# Design review: a nanobody against a Rap1a immunity protein domain-containing protein

Target, a Rap1a immunity protein domain-containing protein from unclassified Synechococcus: MKNQSIKTLALLGGLLLTTAPAKADQGQFWFAYNVGEGTSLCMATEAGMLPKGYAAEYMQASYVEAEADPDLIPFKQSFFKASQELKKIWPDCYE

Starting binder, a nanobody, with both chains numbered sequentially as shown: QVQLQESGGGLVQPGGSLRLSCAASGTTYPLLIMGWYRQAPGKERELVASIRSFGLTKYAESVEGRFTISRDNVKNTLYLQMNSLKPEDTAMYYCRDRVSGSWGQGTQVTVSS

Predicted complex (target, then binder):
């Protein structure tokens, strides 16, 4: 049942979502990338491999650069949403 | 405090290669988000290549396929392998730690016959 009938039926109204498999939604990519990156940094901090506070500084620097990089500016909402999600999941790392 | 020192610049003929190094000191942990930037006379400083904690790389379109950014976390050193150099690659090259915002002093690359 991994054929994802919903994805196939979404093709009925918005077929382009699957006709460009090499063009993954860059907004969804950046959201997932930043959540994964922030999670990994927090876990490394909890394990003592990174100093306390480094993960927050790293992610903040990433968000600031997304606002200044022409290639990332179109996806700044994905970075913002990722920052909010990280604060929910990892409140001890991200305030 | 993070301190960065670039090396490996110089004069090279078109089609040649150089490898830039950026040694980091003043930190007890590896620098995980770093980049190479360049500035030609009269132009704004531009990103050439960057690398993030997962190893995700990004390149300026003008250098993609010719330049390779890499990192040695044991030596805390960032590299830029530059192949197939062109006169338009002539610039001062800087490394940057994007977390601290620190810059190196720069190393000159000149591509000329």
């Amino acid at each position: 049942m991994k054929n994802q009938s919903i994805k196939t039926l979404a093709l009925l109204g918005g077929l382009l979502l699957t006709t460009a498999p090499a063009k993954a939604d860059q907004g969804q990519f950046w959201f997932a990338y930043n959540v994964g990156e922030g999670t990994s940094l927090c876990m490394a901090t909890e394990a003592g491999m990174l100093p306390k506070g480094y993960a927050a500084e790293y992610m903040q620097a990433s968000y600031v650069e997304a606002e200044a990089d022409p290639d990332l500016i179109p996806f700044k909402q994905s970075f913002f949403k990722a920052s909010q999600e990280l604060k929910k999941i990892w409140p001890d790392c991200y305030e | 405090q993070v301190q960065l020192q670039e090396s490996g610049g110089g004069l090279v003929q078109p089609g040649g290669s150089l490898r830039l190094s950026c040694a980091a000191s003043g930190t007890t942990y590896p620098l995980l988000i770093m980049g190479w930037y360049r500035q030609a006379p009269g132009k704004e400083r531009e990103l050439v290549a960057s690398i993030r904690s997962f190893g995700l790389t990004k390149y300026a379109e003008s250098v993609e396929g010719r330049f390779t950014i890499s990192r040695d976390n044991v030596k805390n050193t960032l590299y830029l392998q530059m192949n197939s150099l062109k006169p338009e690659d002539t610039a001062m090259y800087y490394c940057r730690d994007r977390v601290s915002g620190s810059w190196g002093q720069g190393t000159q690359v000149t591509v000329s016959s």

Every structure and every binding result described here is computed by a model; none has been measured.

## CDR2 across the Tyr33 and Glu37 helix

The first step makes two changes to the starting design, p.Phe54Thr in CDR2 and p.Arg98Met in CDR3. Judged against the baseline, their combined effect on predicted binding is a reduction, so the starting design stays the baseline. There, Phe54 packs against target residues Tyr33, Gly36, Glu37 and Ser40, while Arg98 packs on target Glu65 and forms a salt bridge with it. The model finds no reliable placement for the variant, so its new contacts cannot be read. Threonine is smaller than phenylalanine and methionine carries no charge, so neither is likely to replace the old contacts in full, but this step cannot say which change matters.

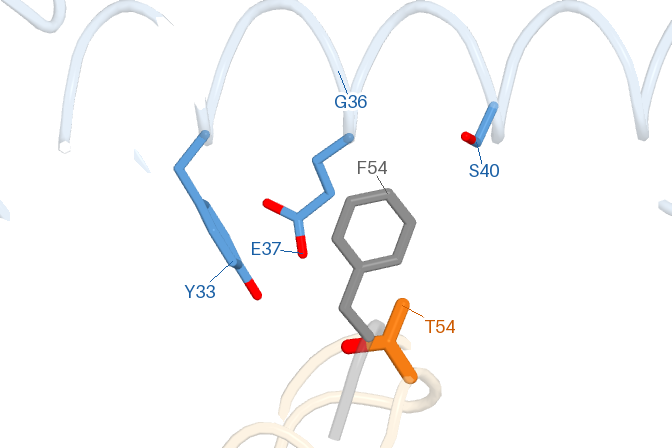
Close-up of p.Phe54Thr, with the old side chain gray, the new one orange and target residues Tyr33, Gly36, Glu37 and Ser40 blue; the variant is laid onto the earlier design's pose. Dashes in these pictures mark polar contacts in a single prediction; the text goes by what most predictions agree on, which may be fewer bonds.

The next step pairs p.Phe54Gly with p.Lys58Ile, both in CDR2. Owing to this pair, the modelled complex weakens, and the baseline is unchanged. Glycine removes the whole phenylalanine side chain. Lys58 in the baseline forms salt bridges with target Asp69 and Asp71 and packs on Asp71. Again the variant has no dependable pose. Isoleucine has no charge to offer two aspartates, which may contribute to the loss, though the pair leaves the two effects tangled.

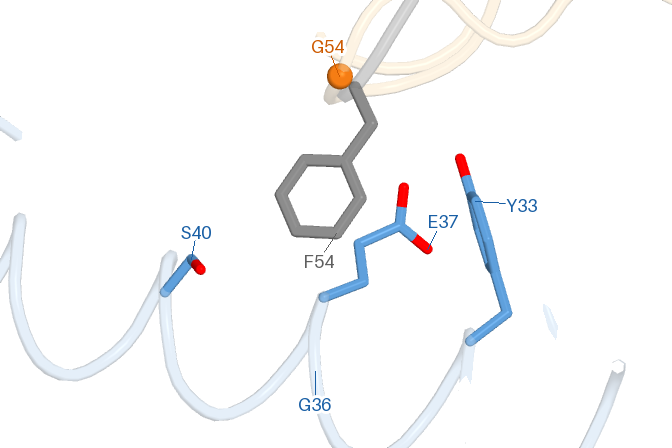
Close-up of p.Phe54Gly laid onto the earlier design's pose, with target residues Tyr33, Gly36, Glu37 and Ser40.

A single change follows in CDR2, p.Leu56Tyr. Assessed alone, it gives a binder predicted to perform like the baseline, which is kept. Leu56 packs on target Trp30 and Tyr33, and Tyr56 packs on the same two residues. Elsewhere, the binder's Ser53 loses its packing on target Tyr58. A plausible reading is that tyrosine is large and aromatic enough to hold its place against two aromatic neighbors.

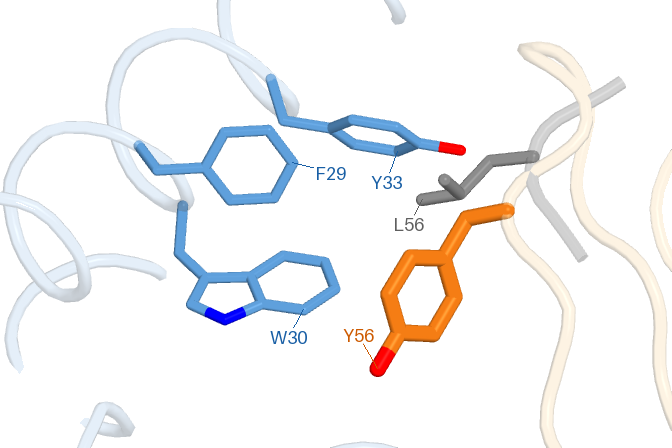
Close-up of p.Leu56Tyr, with target residues Phe29, Trp30 and Tyr33.

## The CDR1 edge and the arginine of CDR2

This step tests p.Tyr29Glu in CDR1. When introduced into this binder, the change is predicted to have no real effect on binding to the target, and the baseline stands. Tyr29 packs on target Pro51 and Tyr54; Glu29 keeps Pro51 but loses Tyr54. Nearby, the binder's Pro30 gains packing on target Leu50, while the backbone of Ser53 loses a hydrogen bond to target Glu37. The small gain and the losses may roughly cancel.

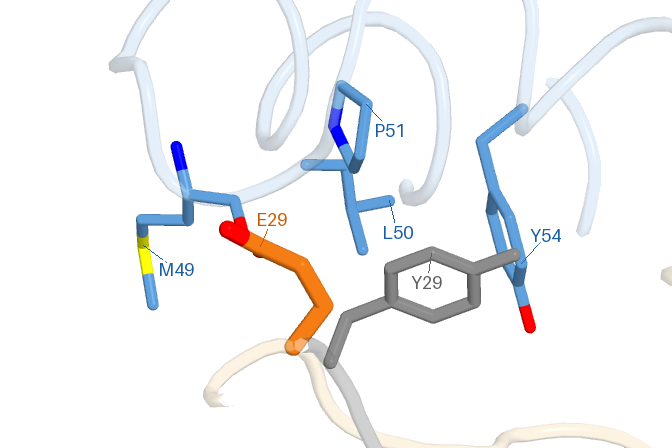
Close-up of p.Tyr29Glu, with target residues Met49, Leu50, Pro51 and Tyr54.

Attention moves to CDR2 with p.Arg52Met. In the evaluation, this binder is predicted to bind more weakly than the baseline, which does not change. Arg52 does several jobs: it packs on target Tyr33, forms a salt bridge with target Glu37 and hydrogen-bonds to target Ser62. The variant's pose is too uncertain to show what replaces them. Methionine is uncharged and cannot form that salt bridge, which probably explains part of the loss.

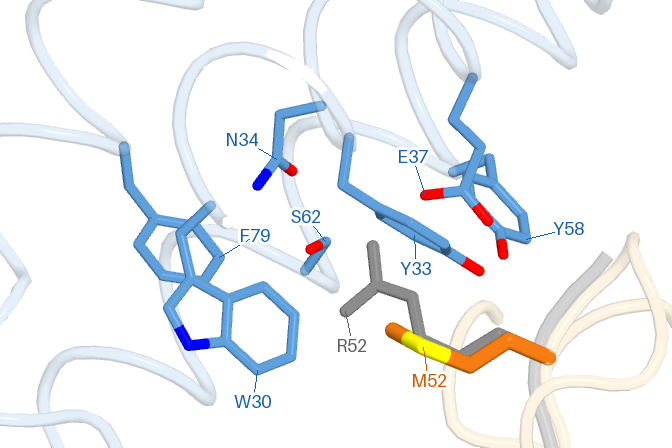
Close-up of p.Arg52Met laid onto the earlier design's pose, with target residues Trp30, Tyr33, Asn34, Glu37, Tyr58, Ser62 and Phe79.

## CDR3 beside Glu65, and the neighboring loops

Here p.Arg98Ser alters CDR3. Relative to the baseline, the change seems to favor complex formation with the target by a wide margin in the model, so the Ser98 design becomes the new baseline. Arg98 had packed on target Glu65 and paired with its charge; Ser98 makes a hydrogen bond to Glu65 instead. The binder's Ile33 also gains packing on target Ser62. Giving up a salt bridge would normally be expected to cost something, so these contacts do not account for the size of the predicted gain.

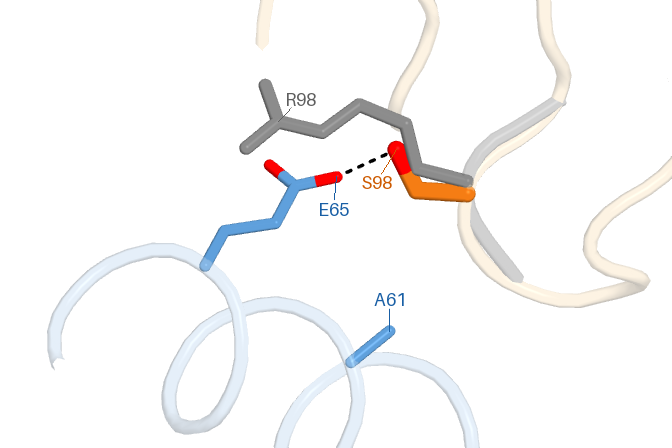
Close-up of p.Arg98Ser, with target residues Ala61 and Glu65; the old binder is laid onto the new pose.

On the Ser98 baseline, the next step makes p.Pro30Ile in CDR1. The effect on predicted binding, judged against that baseline, is a large reduction, and the change is dropped. Both Pro30 and Ile30 make only marginal contact with target Tyr54. The differences lie nearby: Leu32 loses its packing on target Leu50 and its backbone hydrogen bond to Tyr54, and Arg52 loses a hydrogen bond to target Asn34. The harm therefore seems to act through neighboring residues rather than through position 30's own contacts.

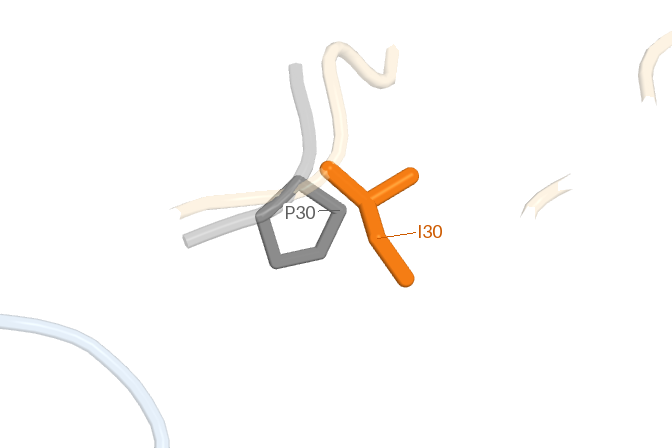
Close-up of p.Pro30Ile; no target residue is close enough to be drawn.

The glycine at position 54 now returns by itself, as p.Phe54Gly. With this change, the modelled complex holds about as well as before, and the baseline keeps Phe54. The phenylalanine had packed on target Tyr33, Gly36, Glu37 and Ser40; Gly54 only grazes Tyr33 and Glu37. The aromatic side chain thus seems to add little predicted affinity in this context. That shifts suspicion for the earlier paired loss toward Lys58Ile, without proving it, because the baseline has since changed.

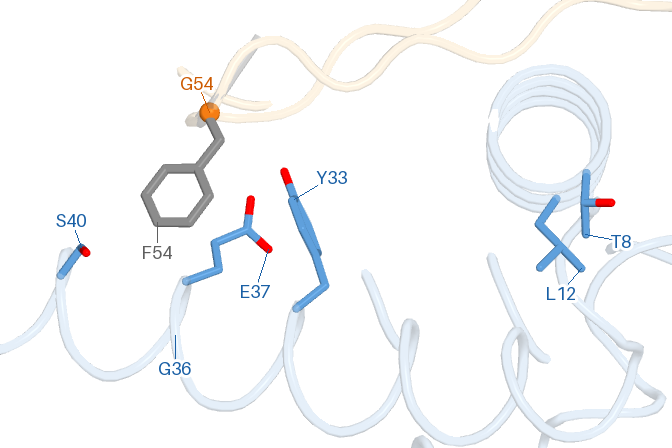
Close-up of p.Phe54Gly on the Ser98 design, with target residues Thr8, Leu12, Tyr33, Gly36, Glu37 and Ser40.

Next door in CDR2, the change is p.Ser53Ala. Assessed in the model, the binder outperforms the baseline, and the design with Ala53 and Ser98 takes over as the baseline. Ser53 had hydrogen-bonded to target Glu37 and Tyr58 through both backbone and side chain, and had packed on both. Ala53 keeps only the backbone hydrogen bond to Tyr58 and the packing there. Phe54 gains target Leu41 but loses Tyr33 and Gly36. Alanine has no polar side-chain group needing a partner, which may help, but the contact changes do not clearly explain the gain.

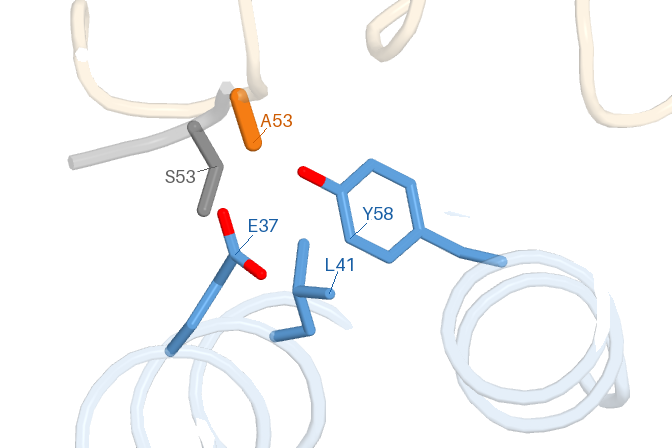
Close-up of p.Ser53Ala, with target residues Glu37, Leu41 and Tyr58.

## CDR1 and CDR2 working together

Two changes come together here, p.Leu32Phe in CDR1 and p.Arg52His in CDR2. When introduced into this binder, they are predicted to impair binding to the target severely, and the baseline remains. Leu32 packs on target Leu50, Tyr54 and Tyr58, with a backbone hydrogen bond to Tyr54. Phe32 keeps that packing and adds Leu41, but loses the hydrogen bond. Arg52 packs on Tyr33, hydrogen-bonds to Asn34 and Ser62, and pairs with Glu37; His52 makes only slight contact with Tyr33, Glu37, Tyr58, Ser62 and Glu65. The whole pose shifts, and the binder's Arg96 loses its salt bridge with Glu65. Histidine is smaller and less reliably charged than arginine, a likely handicap beside Glu37, but the pair does not isolate it.

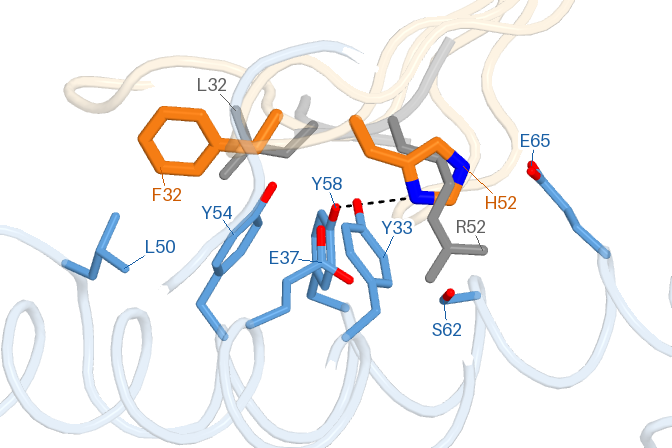
Close-up of p.Leu32Phe and p.Arg52His, with target residues Tyr33, Glu37, Leu50, Tyr54, Tyr58, Ser62 and Glu65.

Another pair spans the same loops: p.Pro30Arg in CDR1 and p.Leu56Thr in CDR2. In the evaluation, this binder is predicted to bind far more weakly than the baseline, which is retained. Arg30, like Pro30, scarcely meets target Tyr54. Thr56 still packs on target Tyr33 and gains a hydrogen bond to it, but loses Trp30. Threonine is smaller and more polar than leucine, which may suit this aromatic patch poorly; how much of the loss belongs to position 30 is unresolved.

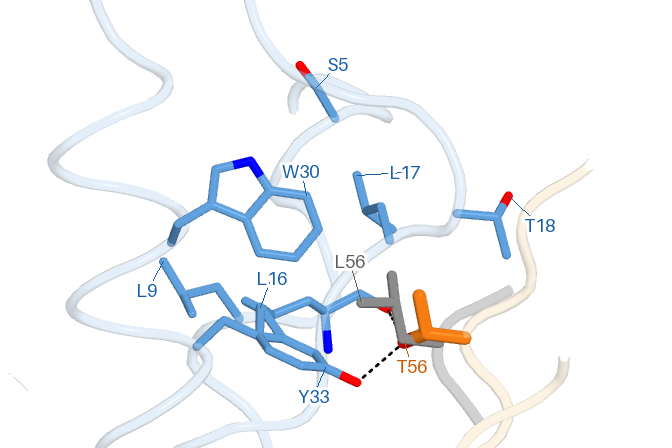
Close-up of p.Leu56Thr, with target residues Ser5, Leu9, Leu16, Leu17, Thr18, Trp30 and Tyr33.

Back in CDR3, this step tries p.Ser98Leu. Relative to the baseline, the change seems to leave predicted complex formation with the target unaffected, and Ser98 stays. Serine's hydrogen bond to target Glu65 gives way to packing by Leu98 on the same residue. The binder's Tyr37, a framework residue, gains a hydrogen bond to Glu65, which may offset the one lost.

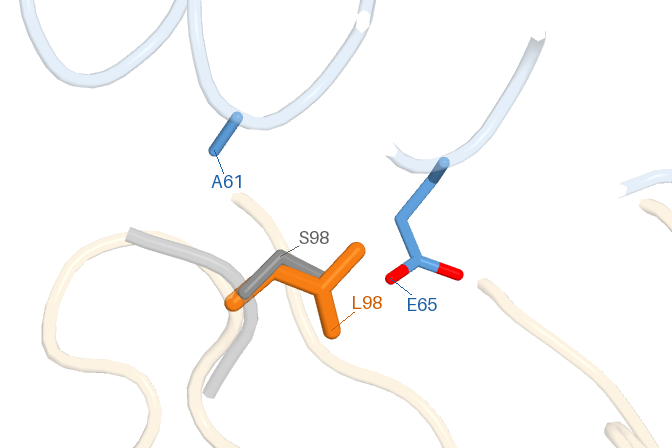
Close-up of p.Ser98Leu, with target residues Ala61 and Glu65.

The following step joins p.Tyr29Leu in CDR1 with p.Leu56Ile in CDR2. Judged against the baseline, their combined effect on predicted binding is a large reduction, and neither is kept. Leu29 packs on target Pro51 and Tyr54 just as Tyr29 does. Ile56 still packs on Tyr33 but no longer reaches Trp30. The visible loss is therefore at position 56, although the step does not separate the two changes.

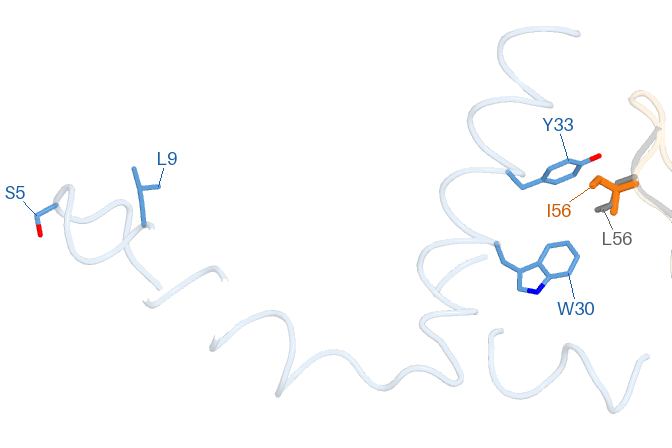
Close-up of p.Leu56Ile, with target residues Ser5, Leu9, Trp30 and Tyr33.

Position 56 is then altered alone, with p.Leu56Val. Owing to this change, the modelled complex weakens, and the baseline holds. Val56 packs on target Thr8 and Tyr33 but, unlike Leu56, not on Trp30. Phe54 also loses its packing on Glu37. Valine is smaller than leucine and probably cannot cover both aromatic residues.

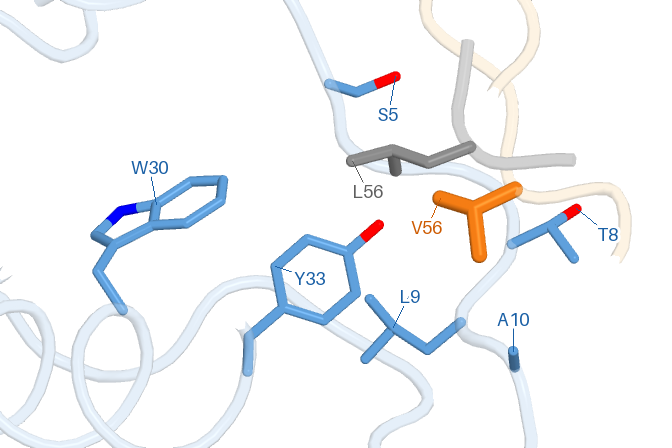
Close-up of p.Leu56Val, with target residues Ser5, Thr8, Leu9, Ala10, Trp30 and Tyr33.

## CDR1 against Glu57 and Tyr58, with the rest of CDR2

This step makes two changes in CDR1, p.Tyr29Arg and p.Ile33Leu. Assessed together, they give a binder predicted to outperform the baseline, and the design carrying both becomes the new baseline. Tyr29 had packed on target Pro51 and Tyr54; Arg29 keeps Tyr54 and forms a salt bridge with target Glu57. Ile33 had packed on Tyr58 and Ser62; Leu33 keeps both and adds Ala61. Pro30 now packs on Pro51 and Tyr54, and Lys58 on Leu72. The new charge pair is a reasonable contributor, but credit cannot be divided between the changes.

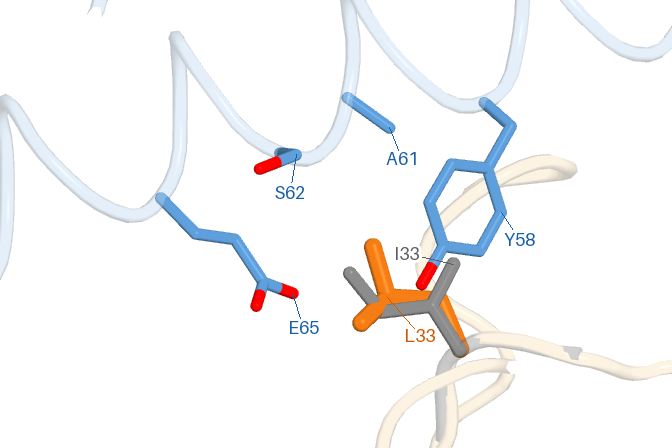
Close-up of p.Ile33Leu, with target residues Tyr58, Ala61, Ser62 and Glu65.

From that baseline, p.Arg52His and p.Lys58Leu are made together in CDR2. When introduced into this binder, they are predicted to impair binding to the target severely, so both are discarded. Arg52 pairs with target Glu37 and hydrogen-bonds to Ser62; Lys58 pairs with Asp69 and Asp71 and packs on Asp71 and Leu72. The model gives no trustworthy placement for the variant. Leucine cannot supply lysine's charge and histidine supplies arginine's only weakly, so lost attraction to the acidic residues is a likely cause, shared in unknown proportion.

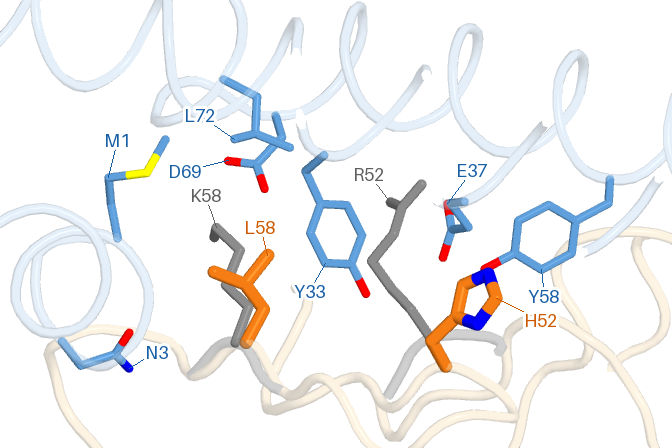
Close-up of p.Arg52His and p.Lys58Leu laid onto the earlier design's pose, with target residues Met1, Asn3, Tyr33, Glu37, Tyr58, Asp69 and Leu72.

In CDR1, the change is p.Leu33Pro. In the evaluation, this binder is predicted to bind far more weakly than the baseline, which is unchanged. Leu33 packs on target Tyr58, Ala61 and Ser62; Pro33 keeps only Tyr58. Pro30 loses Pro51, and Leu32 loses its packing on Tyr54 and Tyr58. New contacts from Arg52 to Asn34, Phe54 to Leu15 and Leu56 to Thr18 evidently do not compensate. Proline's smaller side chain may leave part of the surface uncovered.

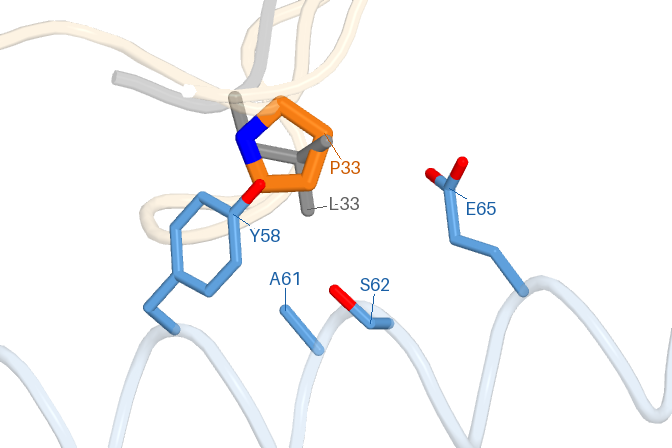
Close-up of p.Leu33Pro, with target residues Tyr58, Ala61, Ser62 and Glu65.

The final step places a negative charge in CDR2 with p.Gly55Asp. Relative to the baseline, this change seems to leave predicted complex formation with the target unaffected, and Gly55 is kept. Neither residue holds a lasting contact with the target, which fits the lack of effect.

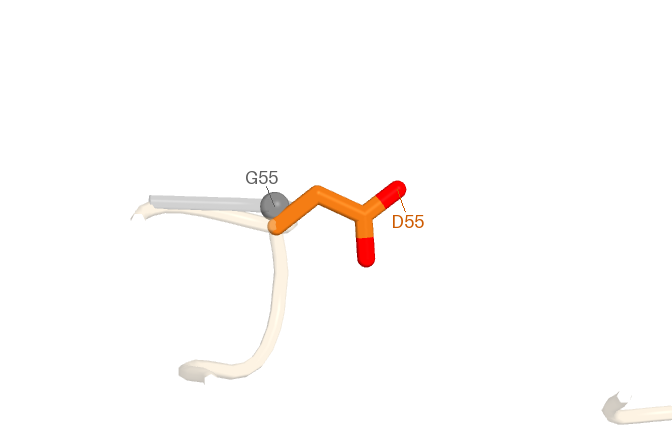
Close-up of p.Gly55Asp; no target residue is close enough to be drawn.

## The resulting design and what this target wants

The overall best is the design with Arg29, Leu33, Ala53 and Ser98, predicted to bind far better than the starting design: QVQLQESGGGLVQPGGSLRLSCAASGTTRPLLLMGWYRQAPGKERELVASIRAFGLTKYAESVEGRFTISRDNVKNTLYLQMNSLKPEDTAMYYCRDSVSGSWGQGTQVTVSS

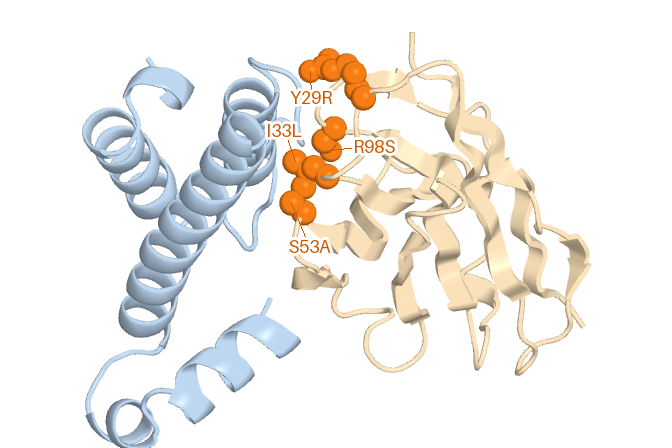
The whole final complex, with the target pale blue, the binder pale orange and the side chains that differ from the start shown as orange spheres.

The predictions favor positive charge where the target is acidic. Arg52 faces Glu37, and its replacement by methionine alone is unfavorable; histidine appears only in losing pairs. Lys58 faces Asp69 and Asp71, and uncharged replacements fare badly, though never tested alone. Arg29 reaches Glu57, but its benefit is shared with Leu33, and Glu29 was neutral on the starting design. Charge is not a universal remedy: beside Glu65, replacing Arg98 with serine brings a large predicted gain, and leucine does equally well there. Arg96 pairs with Glu65 in the final model.

Position 56 needs a side chain broad enough for both Trp30 and Tyr33. Leucine and tyrosine serve; valine is worse alone, and isoleucine and threonine appear only in losing pairs. In CDR1, the predictions favor keeping Pro30, since isoleucine alone is costly, and Leu33 over proline, to cover Tyr58, Ala61 and Ser62. Leu32 is best kept too, though phenylalanine was tried only alongside Arg52His.

Small alanine suits position 53, even with fewer hydrogen bonds. Positions 54 and 55 look more permissive: glycine at 54 and aspartate at 55 were each neutral alone. The main things to avoid are removing the charges at 52 and 58, shrinking the side chain at 56, and disturbing Pro30 or Leu33.